Researcher: What surface of the target does this nanobody cover? The target is a STAS domain-containing protein from Nitrosomonadales.

Target sequence: MTQIISEGQRWQVQGDMTMPQVNKLLAQSQALPMADRLEVDLSAVSDVDTATISVLFEWLRRAQDQKCELKFIHFPKNLTSLTTLYGVLDLIPHVAA

Starting binder: QVQLVESGGGPVEAGGSLRLSCAASGRISSINAMAWFRQAPGKEREFLSVLIRNIIIDSIADSVKGRFTMSRDPAKITVYLQMNGLKPEDTAVYYCAAGRVTSFAGLLLAEGYADWGQGTQVTVSS

This is the structural model for those sequences.
């Protein structure tokens, strides 16, 4: 089951981040505050597609609007490959898995 | 340097639609992003949408949310902005911009873009 577990200044995303899950992920994240910093832990993410990139960018846009320093941590290899294919990996603040 | 030519602006009644076009020419390999901005009188340029490589990022501002859709012609260096449900507050000069942007923050800001079109006026009457 795809969900976000929030604790302090960290979100852990669990499950698939593909097109069928996008609305659920965005809705869950809207209920969660962004403070002055946020680490988004992707270690429990299983499947990704191009919709995943849209979700990452939505969270980065929100973070910029709210003056939050957002970083993705444990960036998985399948997402690294996908964002490299689309030429946007270097735009995404991340630490590899 | 890239040259940008916007077209498709003009007067339109409230509730109407317009499709803006921006054709790019010149050193296309020098840019990685093409974006739409608008500027209403007395206001700063407002980010609307950007094509970064093959990904489109839209503004989430309530003023435009769900009404504006960016697209591209896969055969040409041309981007479009489809504007539906237009309101008088959408009255502005609409700009096409291009640049080589290296950070996410730079995509959303006018100073991230080196090349700008002349702009096309959109005027929405009630």
């Amino acid at each position: 089951m795809t969900q976000i577990i929030s604790e302090g200044q960290r979100w852990q995303v669990q499950g698939d981040m593909t097109m069928p899950q996008v609305n659920k992920l965005l809705a869950q994240s809207q209920a969660l505050p962004m403070a002055d910093r946020l680490e988004v832990d992707l270690s429990a993410v299983s499947d990704v597609d191009t919709a995943t990139i849209s979700v990452l960018f939505e969270w980065l846009r929100r973070a910029q609007d709210q003056k939050c320093e957002l970083k993705f941590i444990h960036f998985p290899k399948n997402l690294t490959s996908l964002t490299t294919l689309y030429g946007v990996l270097d735009l995404i603040p991340h630490v590899a898995a | 340097q890239v040259q940008l030519v916007e077209s498709g602006g003009g007067p339109v009644e409230a509730g109407g639609s317009l499709r803006l076009s921006c054709a790019a020419s010149g050193r296309i390999s020098s840019i990685n992003a093409m974006a739409w901005f608008r500027q209403a009188p007395g206001k700063e340029r407002e980010f609307l949408s950007v094509l970064i490589r093959n990904i489109i990022i839209d503004s989430i501002a309530d003023s435009v949310k769900g009404r504006f859709t960016m697209s591209r012609d896969p055969a040409k260096i041309t981007v479009y902005l489809q504007m539906n449900g237009l309101k008088p507050e959408d009255t502005a000069v609409y700009y096409c911009a291009a640049g080589r942007v290296t950070s996410f923050a730079g995509l959303l800001l006018a100073e991230g873009y080196a090349d700008w079109g002349q702009g096309t006026q959109v005027t929405v009457s009630s």

Modeller: It covers a mostly helical patch where hydrophobic target residues, including I53, F57, Y86, V88 and L91, lie near the charged R61. The binder reaches it mainly through CDR2 and CDR3. All structures and outcomes here are computed, with no binding measured. Numbering is sequential along each chain and follows no antibody scheme.

Researcher: The first step is I52L. Binder I52, in CDR2, rests against target L91. What happens?

Modeller: It ranks about the same, so the start remains the baseline. Leucine touches target V88 and L91, but the binder shifts, gaining contacts with target L26 and F57 while its I55 leaves F57 and V88. These changes may cancel out.

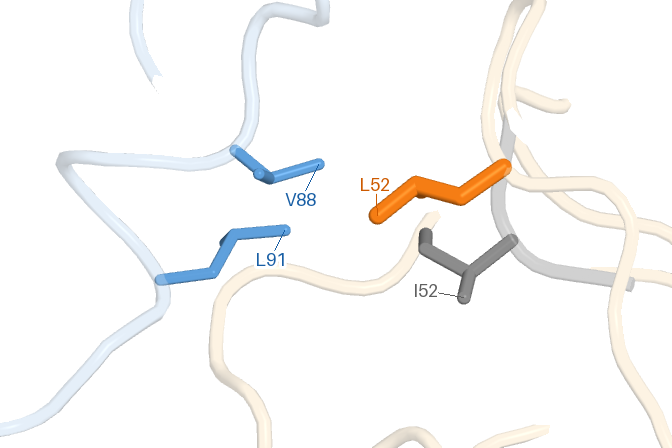
I52L is shown with the old side chain in gray, the new one in orange, and target V88 and L91 in blue. Only one of the repeated predictions is pictured each time, with dashes for its possible hydrogen bonds; the discussion ignores those that don't recur across predictions.

Researcher: What about I55F? That CDR2 isoleucine contacts target I53, F57, Y86 and V88.

Modeller: Predicted affinity rises, and this becomes the baseline. Phenylalanine lies against target I53, S54, F57 and Y86, while binder R53 gains a salt bridge to target D90. A broad ring probably fills this partly aromatic site more fully.

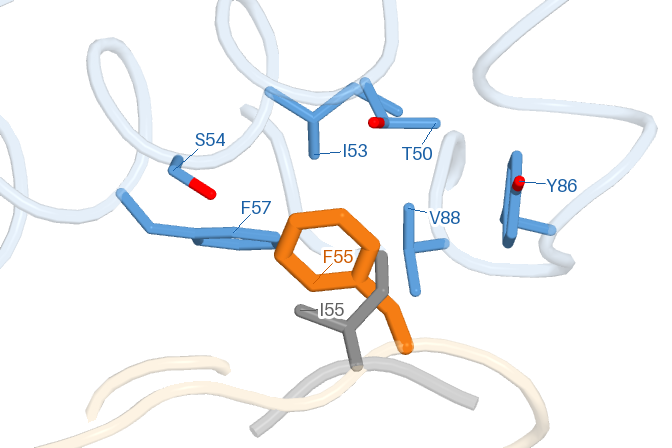
I55F is shown among target I53, S54, F57 and Y86.

Researcher: And N54R+L109R? Binder N54 touches target Y86 and shares a backbone hydrogen bond with it, while L109 in CDR3 has no steady partner.

Modeller: The pair ranks higher and is carried forward. Binder R54 keeps those contacts and adds a hydrogen bond to the target's L85 backbone, while R109 only grazes target Q64. The added bond may help, but neither swap is tested alone.

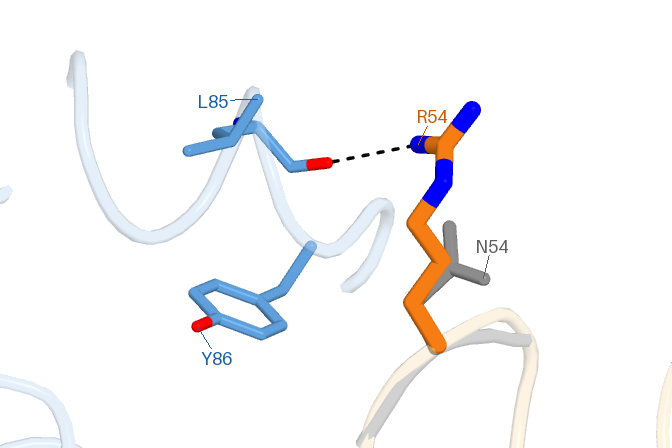
N54R is shown beside target L85 and Y86.

Researcher: How does F55V+A105S+L108F fare? Binder F55 contacts target I53, S54, F57 and Y86; in CDR3, A105 grazes target Q64 and L108 meets target R61.

Modeller: It is a far poorer predicted binder and is dropped. Valine touches target I53, Y86 and V88, and binder R54 loses its backbone bond to Y86. Binder S105 makes a backbone hydrogen bond to target Q64, and F108 stays on target R61. Losing the ring at 55 is a plausible cause, though the swaps come together.

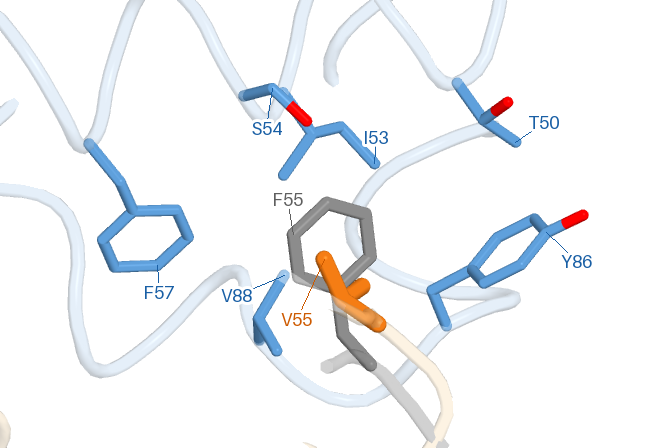
F55V is shown among target I53, F57, Y86 and V88.

Researcher: What does F104I do? This CDR3 ring lies against target F57, L60 and R61.

Modeller: Predicted affinity falls sharply, so phenylalanine stays. Isoleucine retains target F57 and L60 but misses R61, suggesting that a smaller, branched side chain covers too little of this helix.

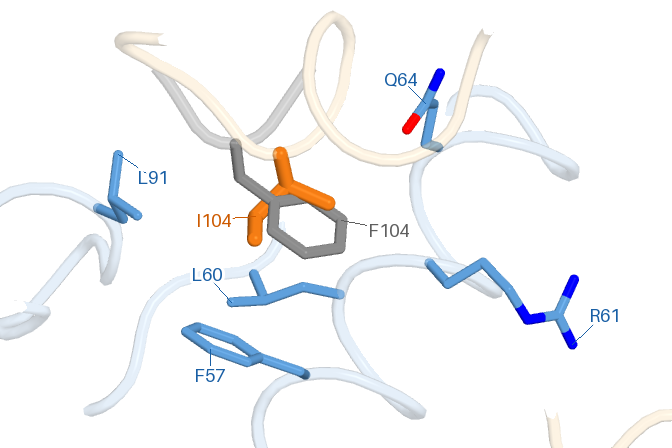
F104I is shown against target F57, L60 and R61.

Researcher: And F55S, replacing the ring that meets target I53, S54, F57 and Y86?

Modeller: It ranks far lower and is discarded. Serine only brushes target Y86 and V88, and binder R54 again loses its backbone bond to Y86. The ring probably both buries hydrophobic surface and positions its neighbor.

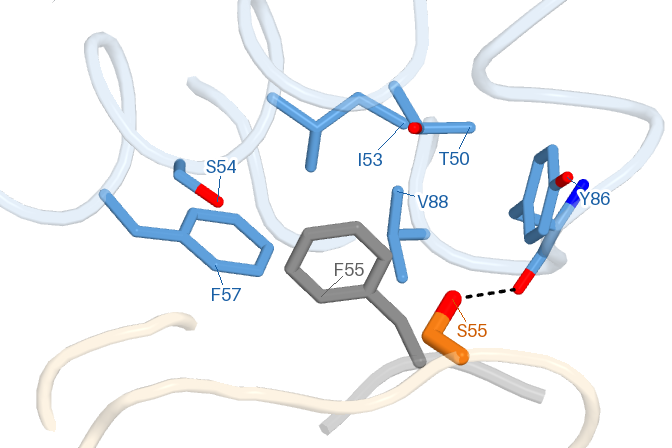
F55S is shown among target I53, F57, Y86 and V88.

Researcher: What about S59T, at a CDR2 position with no lasting target contact?

Modeller: Predicted affinity is essentially unchanged, and the baseline holds. Threonine just reaches target R61, so its extra methyl group probably has little to bury.

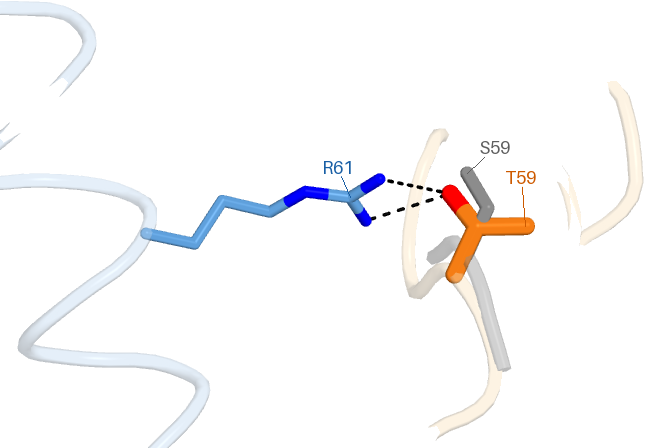
S59T is shown near target R61.

Researcher: How about S103E? That CDR3 serine only skims target L91.

Modeller: This is a better predicted binder and becomes the baseline. Glutamate also only skims L91. Elsewhere, binder R53 and F55 gain target V88 and framework I60 gains target D65, while other contacts lapse, including the bond to target L85. The contacts don't clearly explain the gain.

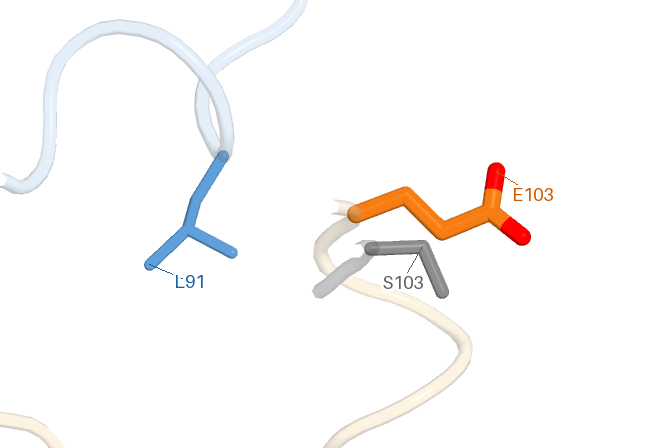
S103E is shown near target L91.

Researcher: What follows from I57T+D58S+F104Y? In CDR2, I57 touches target F57 and R61, and D58 has a backbone hydrogen bond to that arginine. Binder F104 covers target F57, L60, R61 and Q64.

Modeller: Predicted affinity falls steeply, and none is kept. Binder T57 hydrogen-bonds to target S54, and S58 has no steady partner. Binder Y104 keeps the ring's contacts and adds bonds to the target's F57 and L91 backbones. However, binder R54 and F55 no longer lie against target Y86, a loss that may outweigh the new bonds.

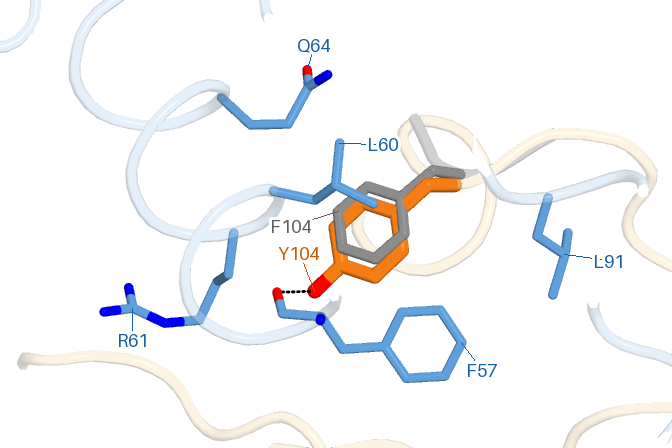
F104Y is shown with target F57, L60, R61, Q64 and L91.

Researcher: And F104Y+A105S+L108F? Binder F104 covers that same stretch, while A105 grazes target Q64 and L108 now leans on it.

Modeller: The design ranks higher, and all three join the baseline. Binder Y104 meets target L60 and P93, S105 makes a backbone hydrogen bond to target Q64, and F108 takes over target F57 and R61. The two rings may divide the surface between them. Each swap also appears in an earlier, much poorer combination, so the accompanying changes matter.

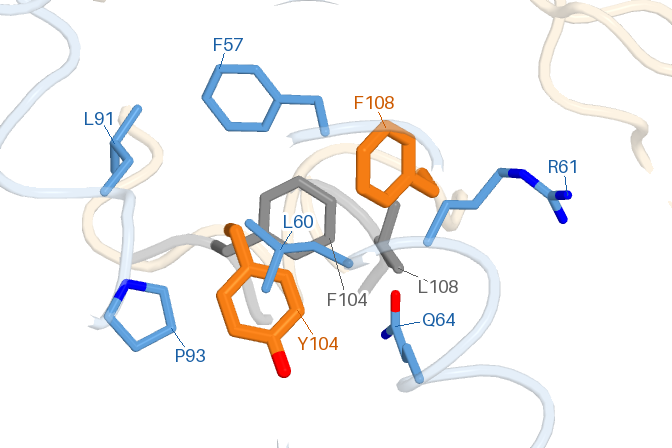
F104Y and L108F are shown with target F57, L60, R61 and P93.

Researcher: What about F55N? The binder's ring still sits against target I53, S54, F57 and Y86.

Modeller: It ranks far below the baseline, which stands. Asparagine finds no steady contact, and the binder shifts, bringing its I56 onto target F57 and Y86 and pulling its R53 off target G87. A small polar amide seems a poor substitute on this hydrophobic patch.

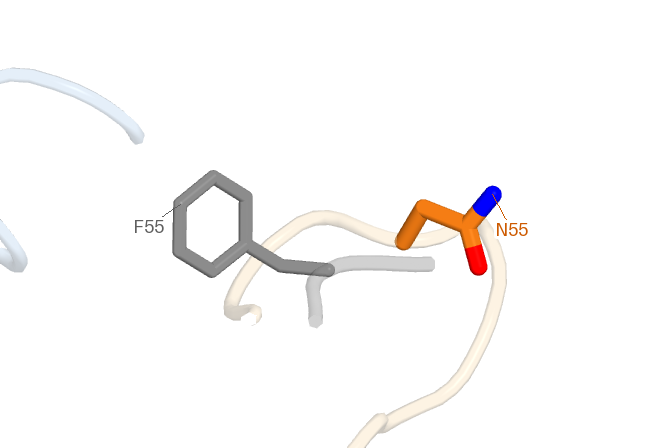
F55N is shown with the old binder overlaid on the new pose and no target residue near enough to draw.

Researcher: How does F55Y+V101I+S105T compare? Binder F55 occupies that same patch, V101 in CDR3 brushes target L91, and S105 bonds to target Q64.

Modeller: It ranks about level, leaving the baseline in place. Tyrosine touches target I53, S54 and Y86 and hydrogen-bonds to target S54 and the T50 backbone. Binder I101 still only brushes L91, while T105 keeps its bond and also leans on Q64. Retaining an aromatic ring probably preserves the fit, with no evident net gain from the added bonds.

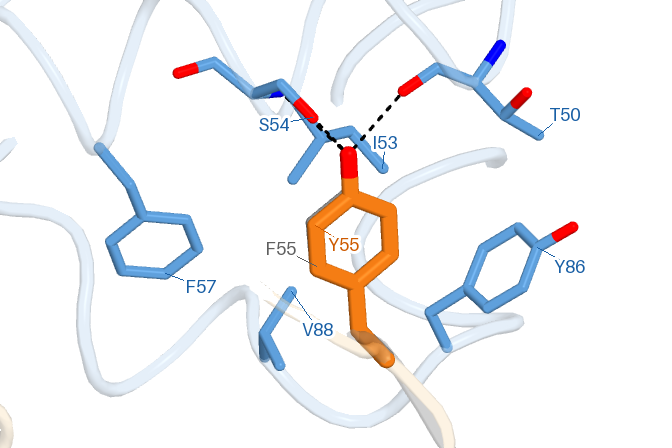
F55Y is shown among target T50, I53, S54 and Y86.

Researcher: And T102M? This CDR3 threonine lightly touches target D90 and L91.

Modeller: Predicted affinity hardly moves, so threonine stays. Methionine makes the same faint contacts, suggesting a position at the rim of the interface.

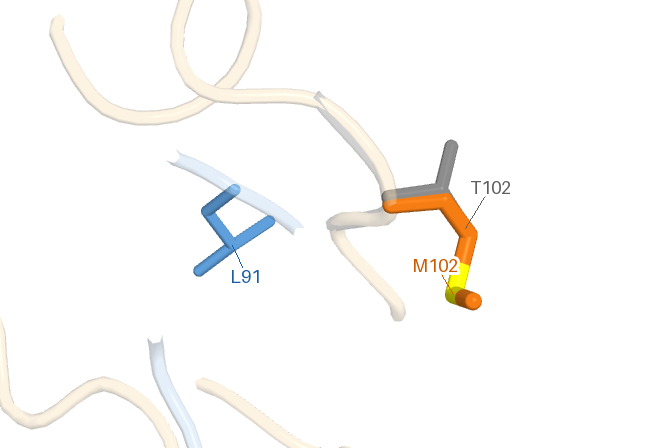
T102M is shown near target L91.

Researcher: What does F55R+I57V do? Both binder residues touch target F57, and F55 also meets target I53, S54 and Y86.

Modeller: The result is a much poorer predicted binder and is set aside. Valine keeps target F57, but arginine has no steady partner. The pose changes, and binder R53 loses its bonds to target G87 and D90. A charge at 55 is probably costly to bury, though valine's share is unknown.

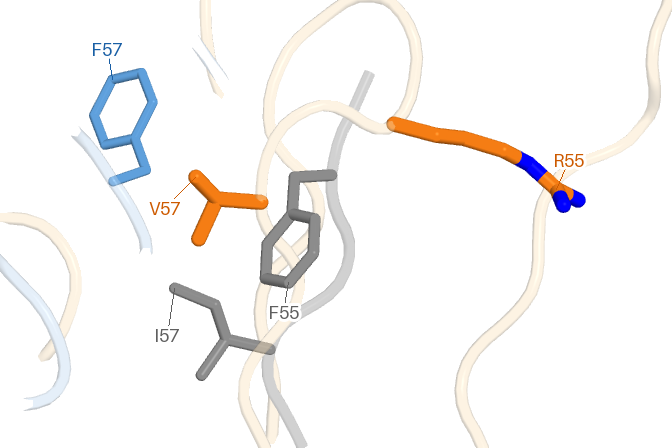
F55R and I57V are shown near target F57, with the old binder overlaid on the new pose.

Researcher: What about R54D+Y104S? Binder R54 bonds to the target's L85 and Y86 backbones, and Y104 rests on target L60 and P93.

Modeller: Predicted affinity falls, and the baseline stays. Aspartate retains target Y86 but loses the L85 bond, while serine keeps target L60 but loses P93. Either loss could contribute.

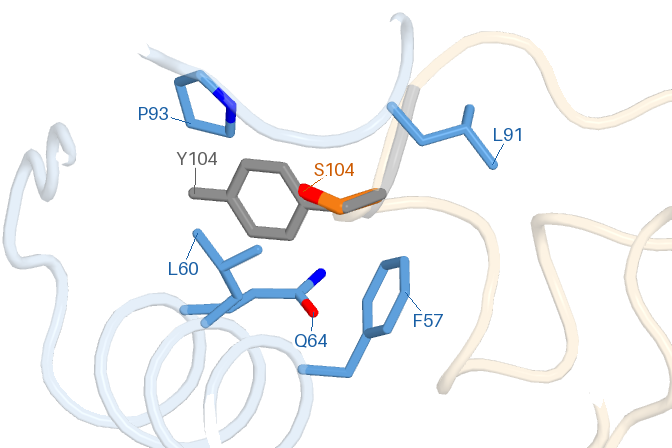
Y104S is shown with target F57, L60 and P93.

Researcher: And I52Y+I57L+V101P? Binder I52 contacts target V88 and L91, I57 meets target F57, and V101 grazes target L91.

Modeller: It ranks much lower and is not kept. The binder cannot be placed reliably, so contacts offer no explanation. Crowding by tyrosine or a loop constrained by proline is only a guess.

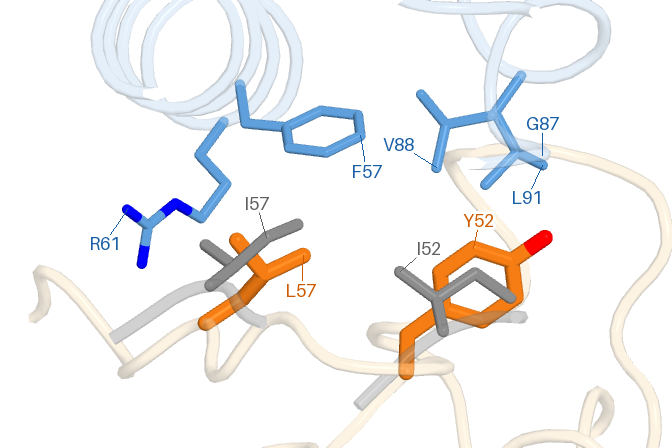
I52Y and I57L are shown with target F57, V88 and L91.

Researcher: How about R109Y? That CDR3 arginine now lies against target Q64.

Modeller: The ranking is much the same, and arginine remains. Tyrosine keeps Q64 and adds a hydrogen bond to target D65, which may do little more than replace a bond to water.

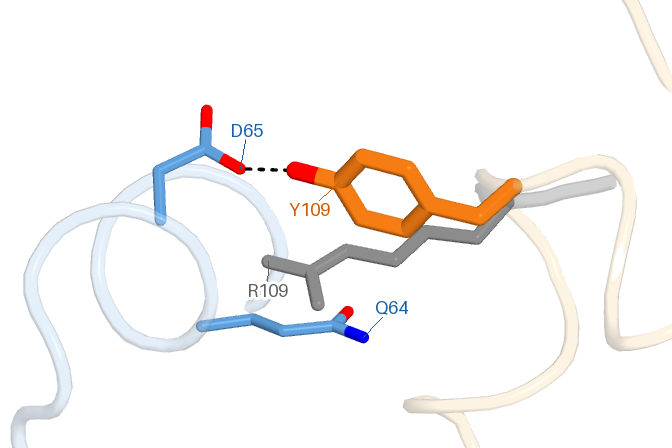
R109Y is shown beside target Q64 and D65.

Researcher: And F55Q+Y104V? Binder F55 contacts target I53, S54, F57 and Y86, while Y104 meets target L60 and P93.

Modeller: Predicted affinity falls a long way, and neither is retained. Glutamine holds only target I53, and valine touches target F57 and L60. Removing both rings probably leaves too little hydrophobic coverage, consistent with the single swaps at these positions.

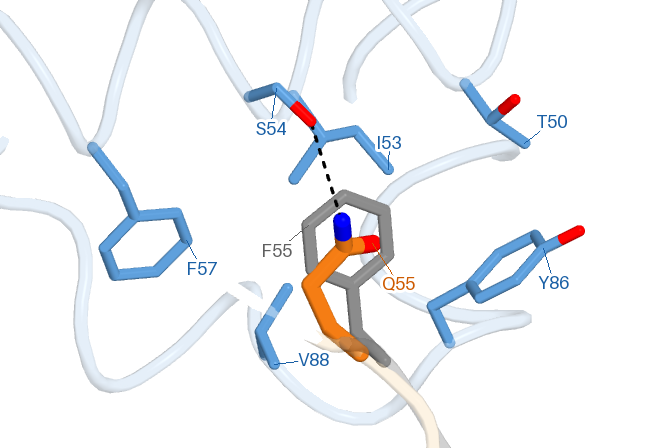
F55Q is shown among target I53, S54, F57 and Y86.

Researcher: Which design ranks highest overall?

Modeller: The one carrying N54R+I55F+S103E+F104Y+A105S+L108F+L109R. It ranks far above the start, and its interface is predicted with confidence.

Final binder: QVQLVESGGGPVEAGGSLRLSCAASGRISSINAMAWFRQAPGKEREFLSVLIRRFIIDSIADSVKGRFTMSRDPAKITVYLQMNGLKPEDTAVYYCAAGRVTEYSGLFRAEGYADWGQGTQVTVSS

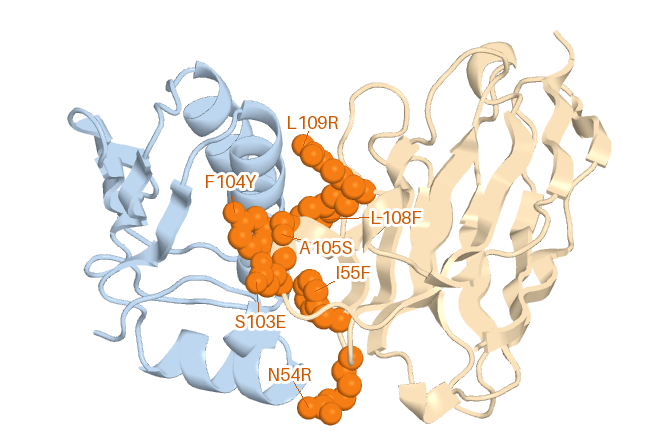
The final complex is shown with the target in pale blue, the binder in pale orange, and side chains that differ from the start as orange spheres.

Researcher: So what does this target want from a binder?

Modeller: The predictions most clearly favor an aromatic ring at binder position 55, against target I53, S54, F57 and Y86. Phenylalanine has the direct support, and tyrosine appears tolerated. Around it, the best design places hydrophobic I52 on target V88 and L91, positive R53 by target D90, and R54 along the target's L85 and Y86 backbones.

In CDR3, they favor another aromatic at 104, against target L60. Tyrosine there is favored as part of a set, with F108 covering target F57 and R61 and S105 bonding to target Q64. Glutamate at 103 helps for unclear reasons, while the single swaps at binder 59, 102 and 109 change little.

They disfavor small, amide or positively charged side chains at binder 55, smaller non-aromatic ones at 104, and combinations that add hydrogen bonds while drawing CDR2 away from target Y86.